Designing a minibinder for an Actinomycetes YbjN domain-containing protein

The site on this YbjN domain-containing protein poses a problem of mixed chemistry. Its strands and loops set valine, proline and tryptophan among charged side chains and exposed backbone groups. A binder must cover nonpolar surface while satisfying the polar groups it shields from water.

Target sequence: MAAETPTPNLGVQPPQPGPPPGSVVPDQDLVQQILDQAELKYVVDDEGDLAAPWEQFRTYFMFRGEGDELVFAVRTFYDRPHTMEEKPRLLESIDDWNRRTLWPKVYSHTHDDGTVRLIGEAQMLIGTGVTLEHFTCSTISWVRAAIEFDKWLAELLGLA

Starting binder, 63 residues: SRIKLTEAEARKVFGELREDIEAGRYDLSQMFAYIRYILEKNPEIPVVREQSAILLEMLRARQ

Backbone model:
């Protein structure tokens, strides 16, 4: 089903006001509360983006889109540089990761200086509402997954 | 929580970081990274340079 596919009309329903009872539409303040409770360190950068840094990567908590299409994304930028020579083998390795794990999905980016770095990401539609418990568990799970990917990568590269 | 700090904010942040380190309330990788990031973005503030050096040394001693 493409996003352009018309919604099935099984009967005209009135527009739904706001999220269902017992749910919320998360925002950056809620993520900060979750990180505080988890005792994780974070900053709000010069552009207003919420980030949590680690020695080898930095994880951003992003809100994209609006209305019912609002998406929460946890995107991790891995700082380990890789060469273009390494890239084919690196891509095979991250393909193996992606096949075996739920999160994060990992892909490469080649920077203007010719270095290759990895990006890990997990996303959730939040615009129609989610429970606080589901959002909290998902957010923490995705942070842990980002940490686990760096650990896995370090072992793969012989750095651990 | 903002990455760019005033001198007063820096004193508060580093005081809290010191307490966290002494109490063991931290993830080692994240604490190293957090302190280094603050230093990178606030190198002109003397307390940031001084306290970063002290706290990074404390973290290394606890590895």

All structures and effects on binding here come from a structure prediction model, so they are plausible guesses rather than measurements.

At the start, the binder's N-terminal loop pairs with the backbone of target Val44, its first helix meets target Lys41, and its second helix lies across the site. Each mutant is made from, and compared with, the baseline, meaning the best design so far. Unless stated otherwise, residues numbered up to 37 are the binder's and higher numbers are the target's.

1. What follows from asparagine in place of Arg25 and serine in place of Gln30? Prediction: The mutant ranks far worse. Loop residue Arg25 only grazes target Glu39, whereas Gln30, on the second helix, rests against Leu40, Lys41 and Trp54 and hydrogen-bonds to the Lys41 backbone. Serine may be too short for that job, but the mutant cannot be placed reliably and the mutations are not separated.

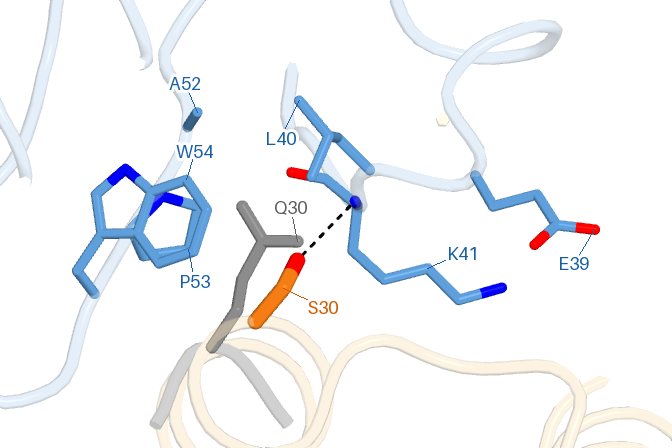
Serine (orange) in place of binder Gln30 (gray) is shown with target residues in blue, including Leu40, Lys41 and Trp54. Only one of the repeated predictions is pictured each time, with dashes for its possible hydrogen bonds; the discussion ignores those that don't recur across predictions.

2. How does leucine in place of Tyr37 fare? Prediction: Computed binding goes up. This second-helix position gives up a hydrogen bond to target Arg58, still touches Val43 and Arg58, and now reaches Pro53. Binder Ser1 also gains a backbone hydrogen bond to Tyr42. Nonpolar fit seems to matter more here than bonding to the arginine. Leu37 joins the baseline.

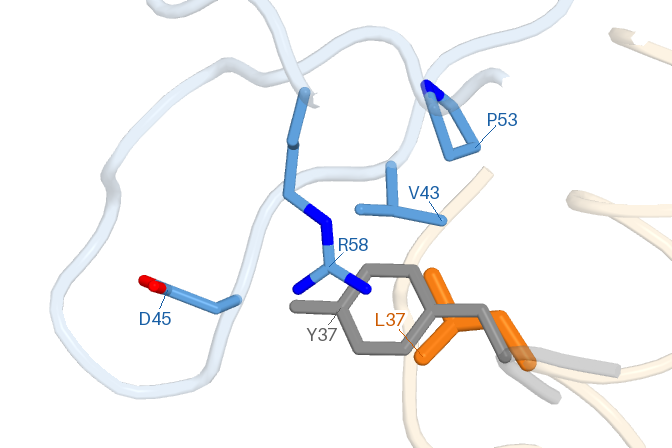
Leucine in place of binder Tyr37 appears with target Val43, Pro53 and Arg58.

3. What about tyrosine in place of Gln30? Prediction: It ranks far worse. No dependable bound arrangement emerges. The bulky ring probably cannot fit where glutamine nestles among target Leu40, Lys41 and Trp54, or reproduce its backbone hydrogen bond.

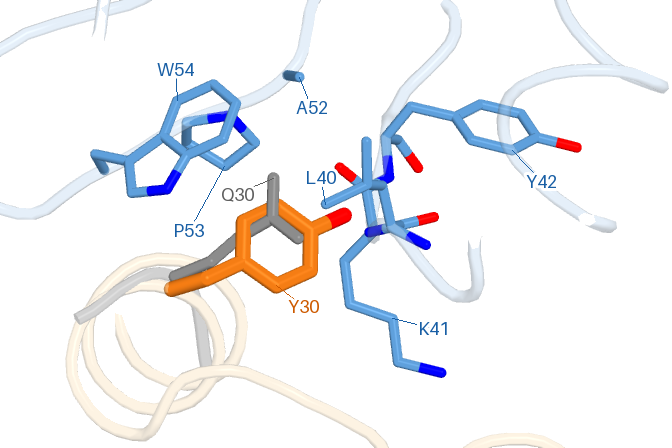
Tyrosine in place of binder Gln30 is overlaid on the earlier pose, beside target Leu40, Lys41 and Trp54.

4. What does glutamate in place of Leu37 do? Prediction: Computed binding goes down. Glutamate keeps contact with target Val43 and forms a salt bridge with Arg58, but leaves Pro53. Binder Tyr34 also loses Pro53, and Asp27 loses a hydrogen bond to Trp54. The charge pair apparently cannot repay these losses.

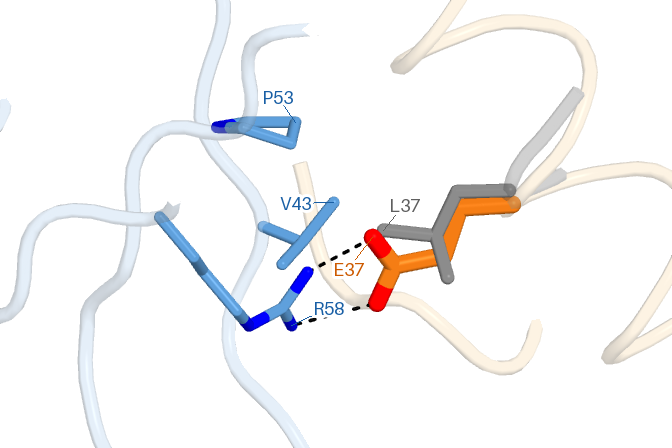
Glutamate in place of binder Leu37 is drawn with target Val43, Pro53 and Arg58.

5. What happens with glutamate in place of Ile3 and arginine in place of Tyr34? Prediction: The pair is expected to be very harmful. In the baseline, loop residue Ile3 lies against target Val43 and Asp45, while second-helix Tyr34 covers Lys41, Val43 and Pro53. The mutant's position is uncertain. Charges around nonpolar Val43 are a plausible cause, though neither mutation can be singled out.

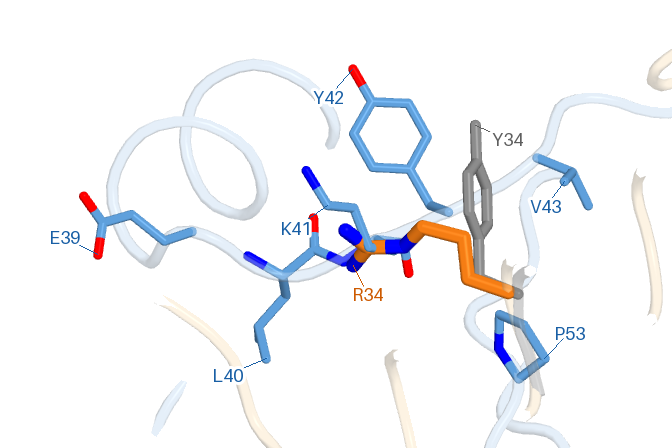
Arginine in place of binder Tyr34 is overlaid on the earlier pose, beside target Lys41, Val43 and Pro53.

6. How do valine in place of Arg2 and isoleucine in place of Tyr34 fare? Prediction: The ranking hardly moves. Valine, like arginine, only brushes target Val44. Isoleucine keeps Lys41 and Pro53 but loses Val43. Binder Ser1, Leu17 and Leu37 also shed contacts, perhaps offset by Tyr26 settling against Glu39, Leu40 and Lys41. The baseline stays.

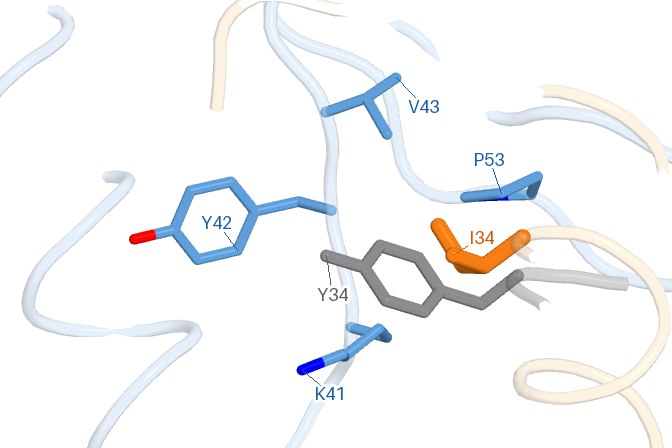
Isoleucine in place of binder Tyr34 appears with target Lys41, Val43 and Pro53.

7. What comes of lysine in place of Ser29? Prediction: The mutant ranks worse. Serine, on the second helix, hydrogen-bonds to the backbone of target Glu55. Lysine scarcely reaches that residue despite its opposite charge. The bond from binder Asp27 to Trp54 also disappears, so the cost may lie in disturbing the neighbourhood.

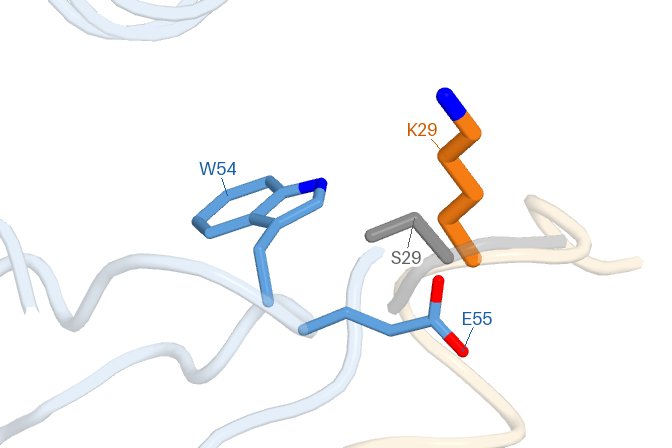
Lysine in place of binder Ser29 is shown with target Trp54 and Glu55.

8. What about glutamine in place of Leu37? Prediction: Computed binding goes down sharply. Glutamine touches target Val43 and hydrogen-bonds to Arg58, but loses leucine's packing against Pro53 and Arg58. This again suggests a nonpolar preference, although the contacts do not fully explain the size of the drop.

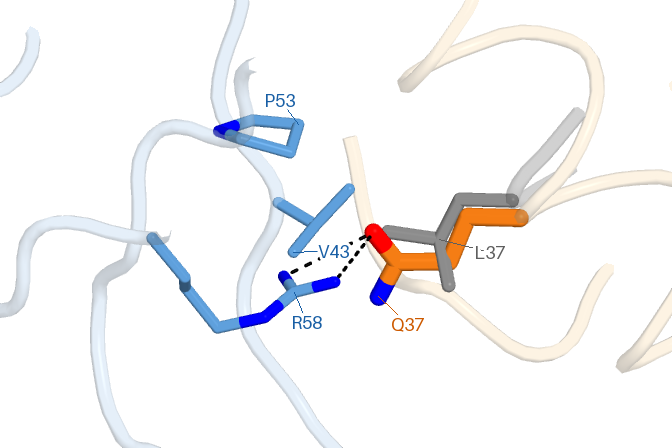
Glutamine in place of binder Leu37 is drawn with target Val43, Pro53 and Arg58.

9. What does arginine in place of Leu17 do? Prediction: The mutation is expected to be harmless, with no gain. On the first helix, arginine leans on target Lys41 as leucine does, now bringing like charges together. Binder Ser1 loses its bond to Tyr42, and Tyr34 its contact with Pro53. Water may soften the repulsion. The baseline keeps leucine.

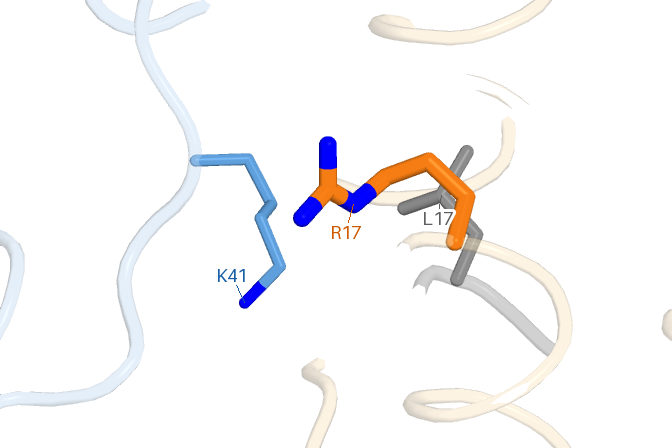
Arginine in place of binder Leu17 appears beside target Lys41.

10. What happens with methionine in place of Arg2 and asparagine in place of Gln30? Prediction: This mutant ranks far better. Methionine lies against target Val44, which arginine only skims. Asparagine keeps glutamine's contacts and adds a hydrogen bond to the Pro53 backbone, suggesting that the shorter amide fits more closely. Binder Ser29 settles against Glu55, and Tyr34 trades Pro53 for Tyr42. This comparison alone cannot divide the credit. Both mutations enter the baseline.

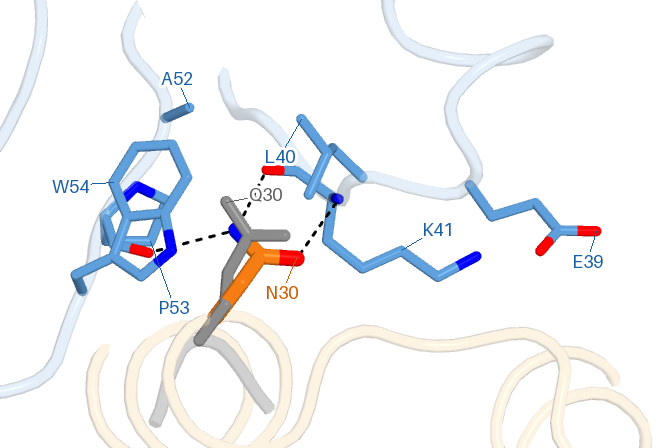
Asparagine in place of binder Gln30 is shown with target Leu40, Lys41, Pro53 and Trp54.

11. How do alanine in place of Leu17 and arginine in place of Phe32 fare? Prediction: Together they are expected to be helpful. Alanine largely withdraws from target Lys41. On the second helix, arginine keeps phenylalanine's contact with Glu55 and adds a salt bridge, while Ala33 takes over from Ser29 in packing there. Charge pairing is the likelier benefit, though it is not isolated. Both mutations are carried forward.

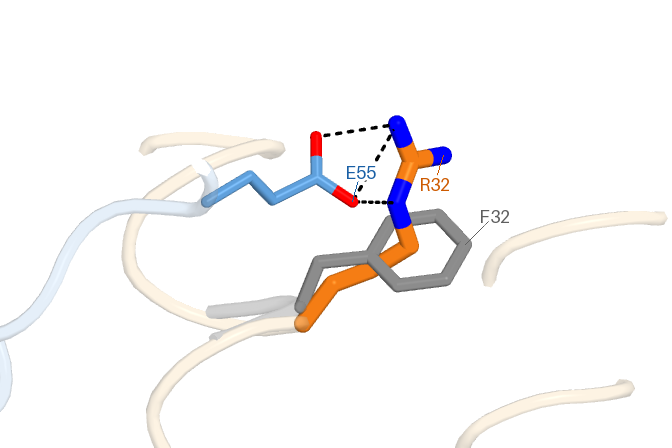
Arginine in place of binder Phe32 is drawn beside target Glu55.

12. What follows from alanine in place of Ile3 and tyrosine in place of Leu37? Prediction: The pair ranks worse. Alanine retains the backbone bond to target Val44 and contact with Asp45, but loses Val43. Tyrosine touches Val43 and Arg58 but misses Pro53, and binder Ala33 leaves Glu55. Poorer coverage of the nonpolar patch, from either mutation or both, may be responsible.

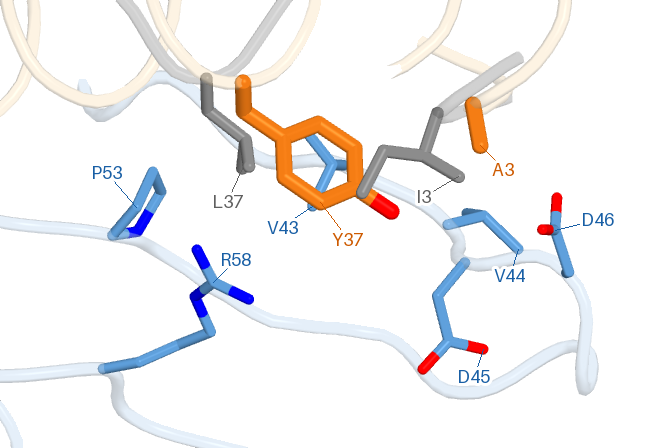
Alanine in place of binder Ile3 and tyrosine in place of Leu37 appear with target Val43, Asp45, Pro53 and Arg58.

13. What does arginine in place of Met2 do? Prediction: Computed binding stays about level. Contact with target Val44 fades, while binder Ser1 regains its backbone bond to Tyr42. Since methionine seems dispensable, Asn30 probably supplies most of the gain in mutant 10. The baseline retains Met2.

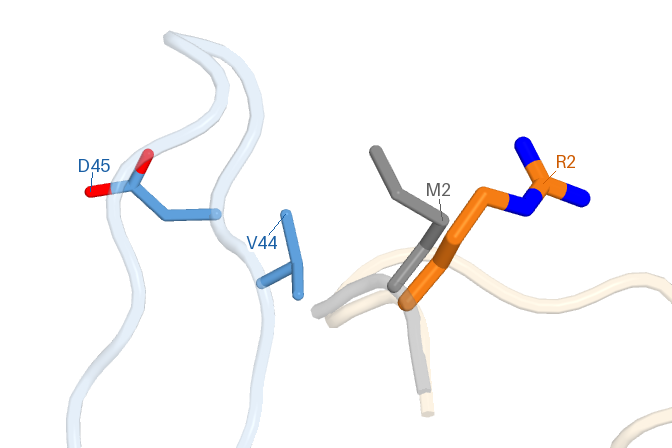
Arginine in place of binder Met2 is shown with target Val44 and Asp45.

14. What about arginine in place of Met2 together with glutamate in place of Ser29? Prediction: The mutant ranks about the same. The N-terminal contacts shift as in mutant 13. Glutamate gives up serine's hydrogen bond and rests against target Glu55 despite their like charges. Binder Arg32 loses its packing there but keeps its salt bridge, and may temper the repulsion. Neither mutation is kept.

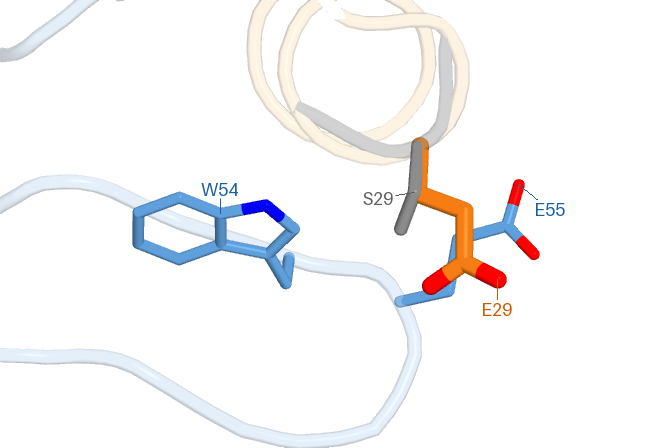
Glutamate in place of binder Ser29 is drawn with target Trp54 and Glu55.

15. How does serine in place of Leu37 fare? Prediction: It is expected to be harmful. Serine hydrogen-bonds to target Arg58 but loses leucine's packing against Val43, Pro53 and Arg58, and binder Ile3 also leaves Val43. Met2 now meets Val43, and the binder's own Ser1 and Lys41 bond with target Asp46, apparently without making up the difference.

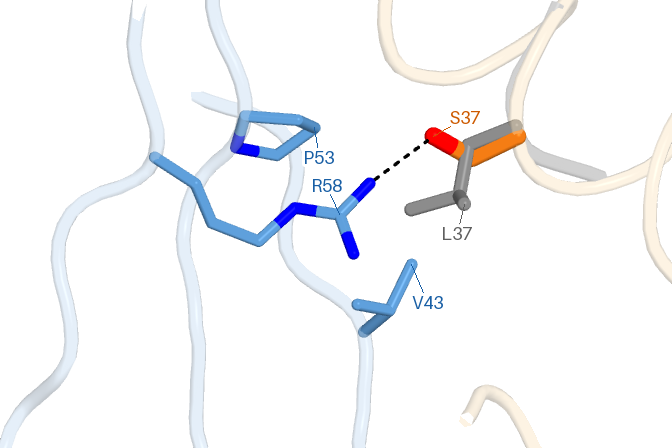
Serine in place of binder Leu37 appears with target Val43, Pro53 and Arg58.

16. What comes of phenylalanine in place of Ala33 and valine in place of Tyr34? Prediction: Computed binding goes down steeply. Phenylalanine touches target Pro53, Trp54 and Glu55, as alanine does. Valine keeps Lys41 but exchanges Tyr42 and Val43 for Pro53. Binder Arg32 and Arg36 both lose their salt bridges to Glu55. The large ring may displace the second helix, but valine could share the blame.

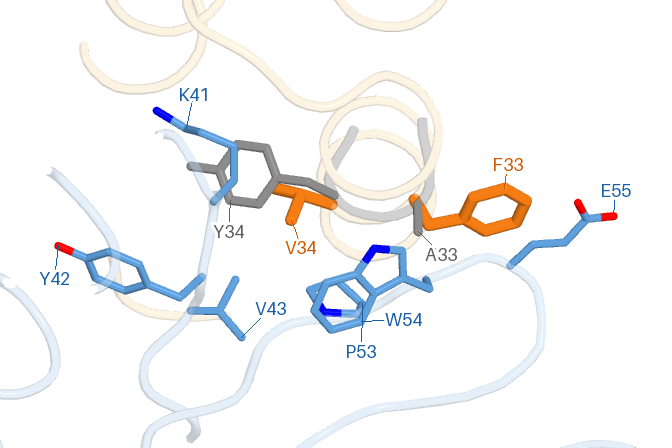
Phenylalanine in place of binder Ala33 and valine in place of Tyr34 are shown with target Lys41, Val43, Pro53 and Glu55.

The best design overall is mutant 11, which carries Met2, Ala17, Asn30, Arg32 and Leu37. It ranks far better than the start, and its interface is predicted with confidence.

Final sequence: SMIKLTEAEARKVFGEAREDIEAGRYDLSNMRAYIRLILEKNPEIPVVREQSAILLEMLRARQ

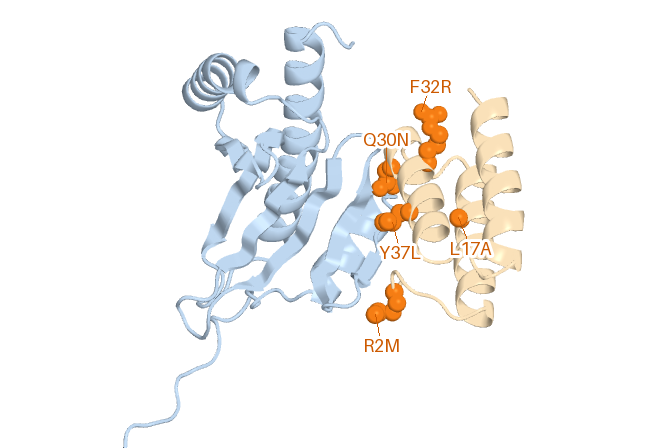
The final complex is shown with the target pale blue, the binder pale orange and side chains that differ from the start as orange spheres.

For this target, the predictions favor an interface carried by the binder's second helix. Position 30 does best with a short amide, asparagine, that bonds to the backbone of target Lys41 and Pro53. Position 37 favors nonpolar leucine over Val43 and Pro53. Arginines at 32 and 36 pair with Glu55, while small Ala33 and large Tyr34 cover the strands. Alongside the helix, the N-terminal backbone pairs with Val44 and Ile3 covers Val43. Positions 2 and 17 tolerate varied side chains.

The predictions argue against tyrosine at 30, lysine at 29, and tyrosine or polar side chains at 37, even those that bond to target Arg58. Serine at 30, glutamate or alanine at 3, phenylalanine at 33, and arginine or valine at 34 also call for caution, though the evidence against them comes only from paired mutations.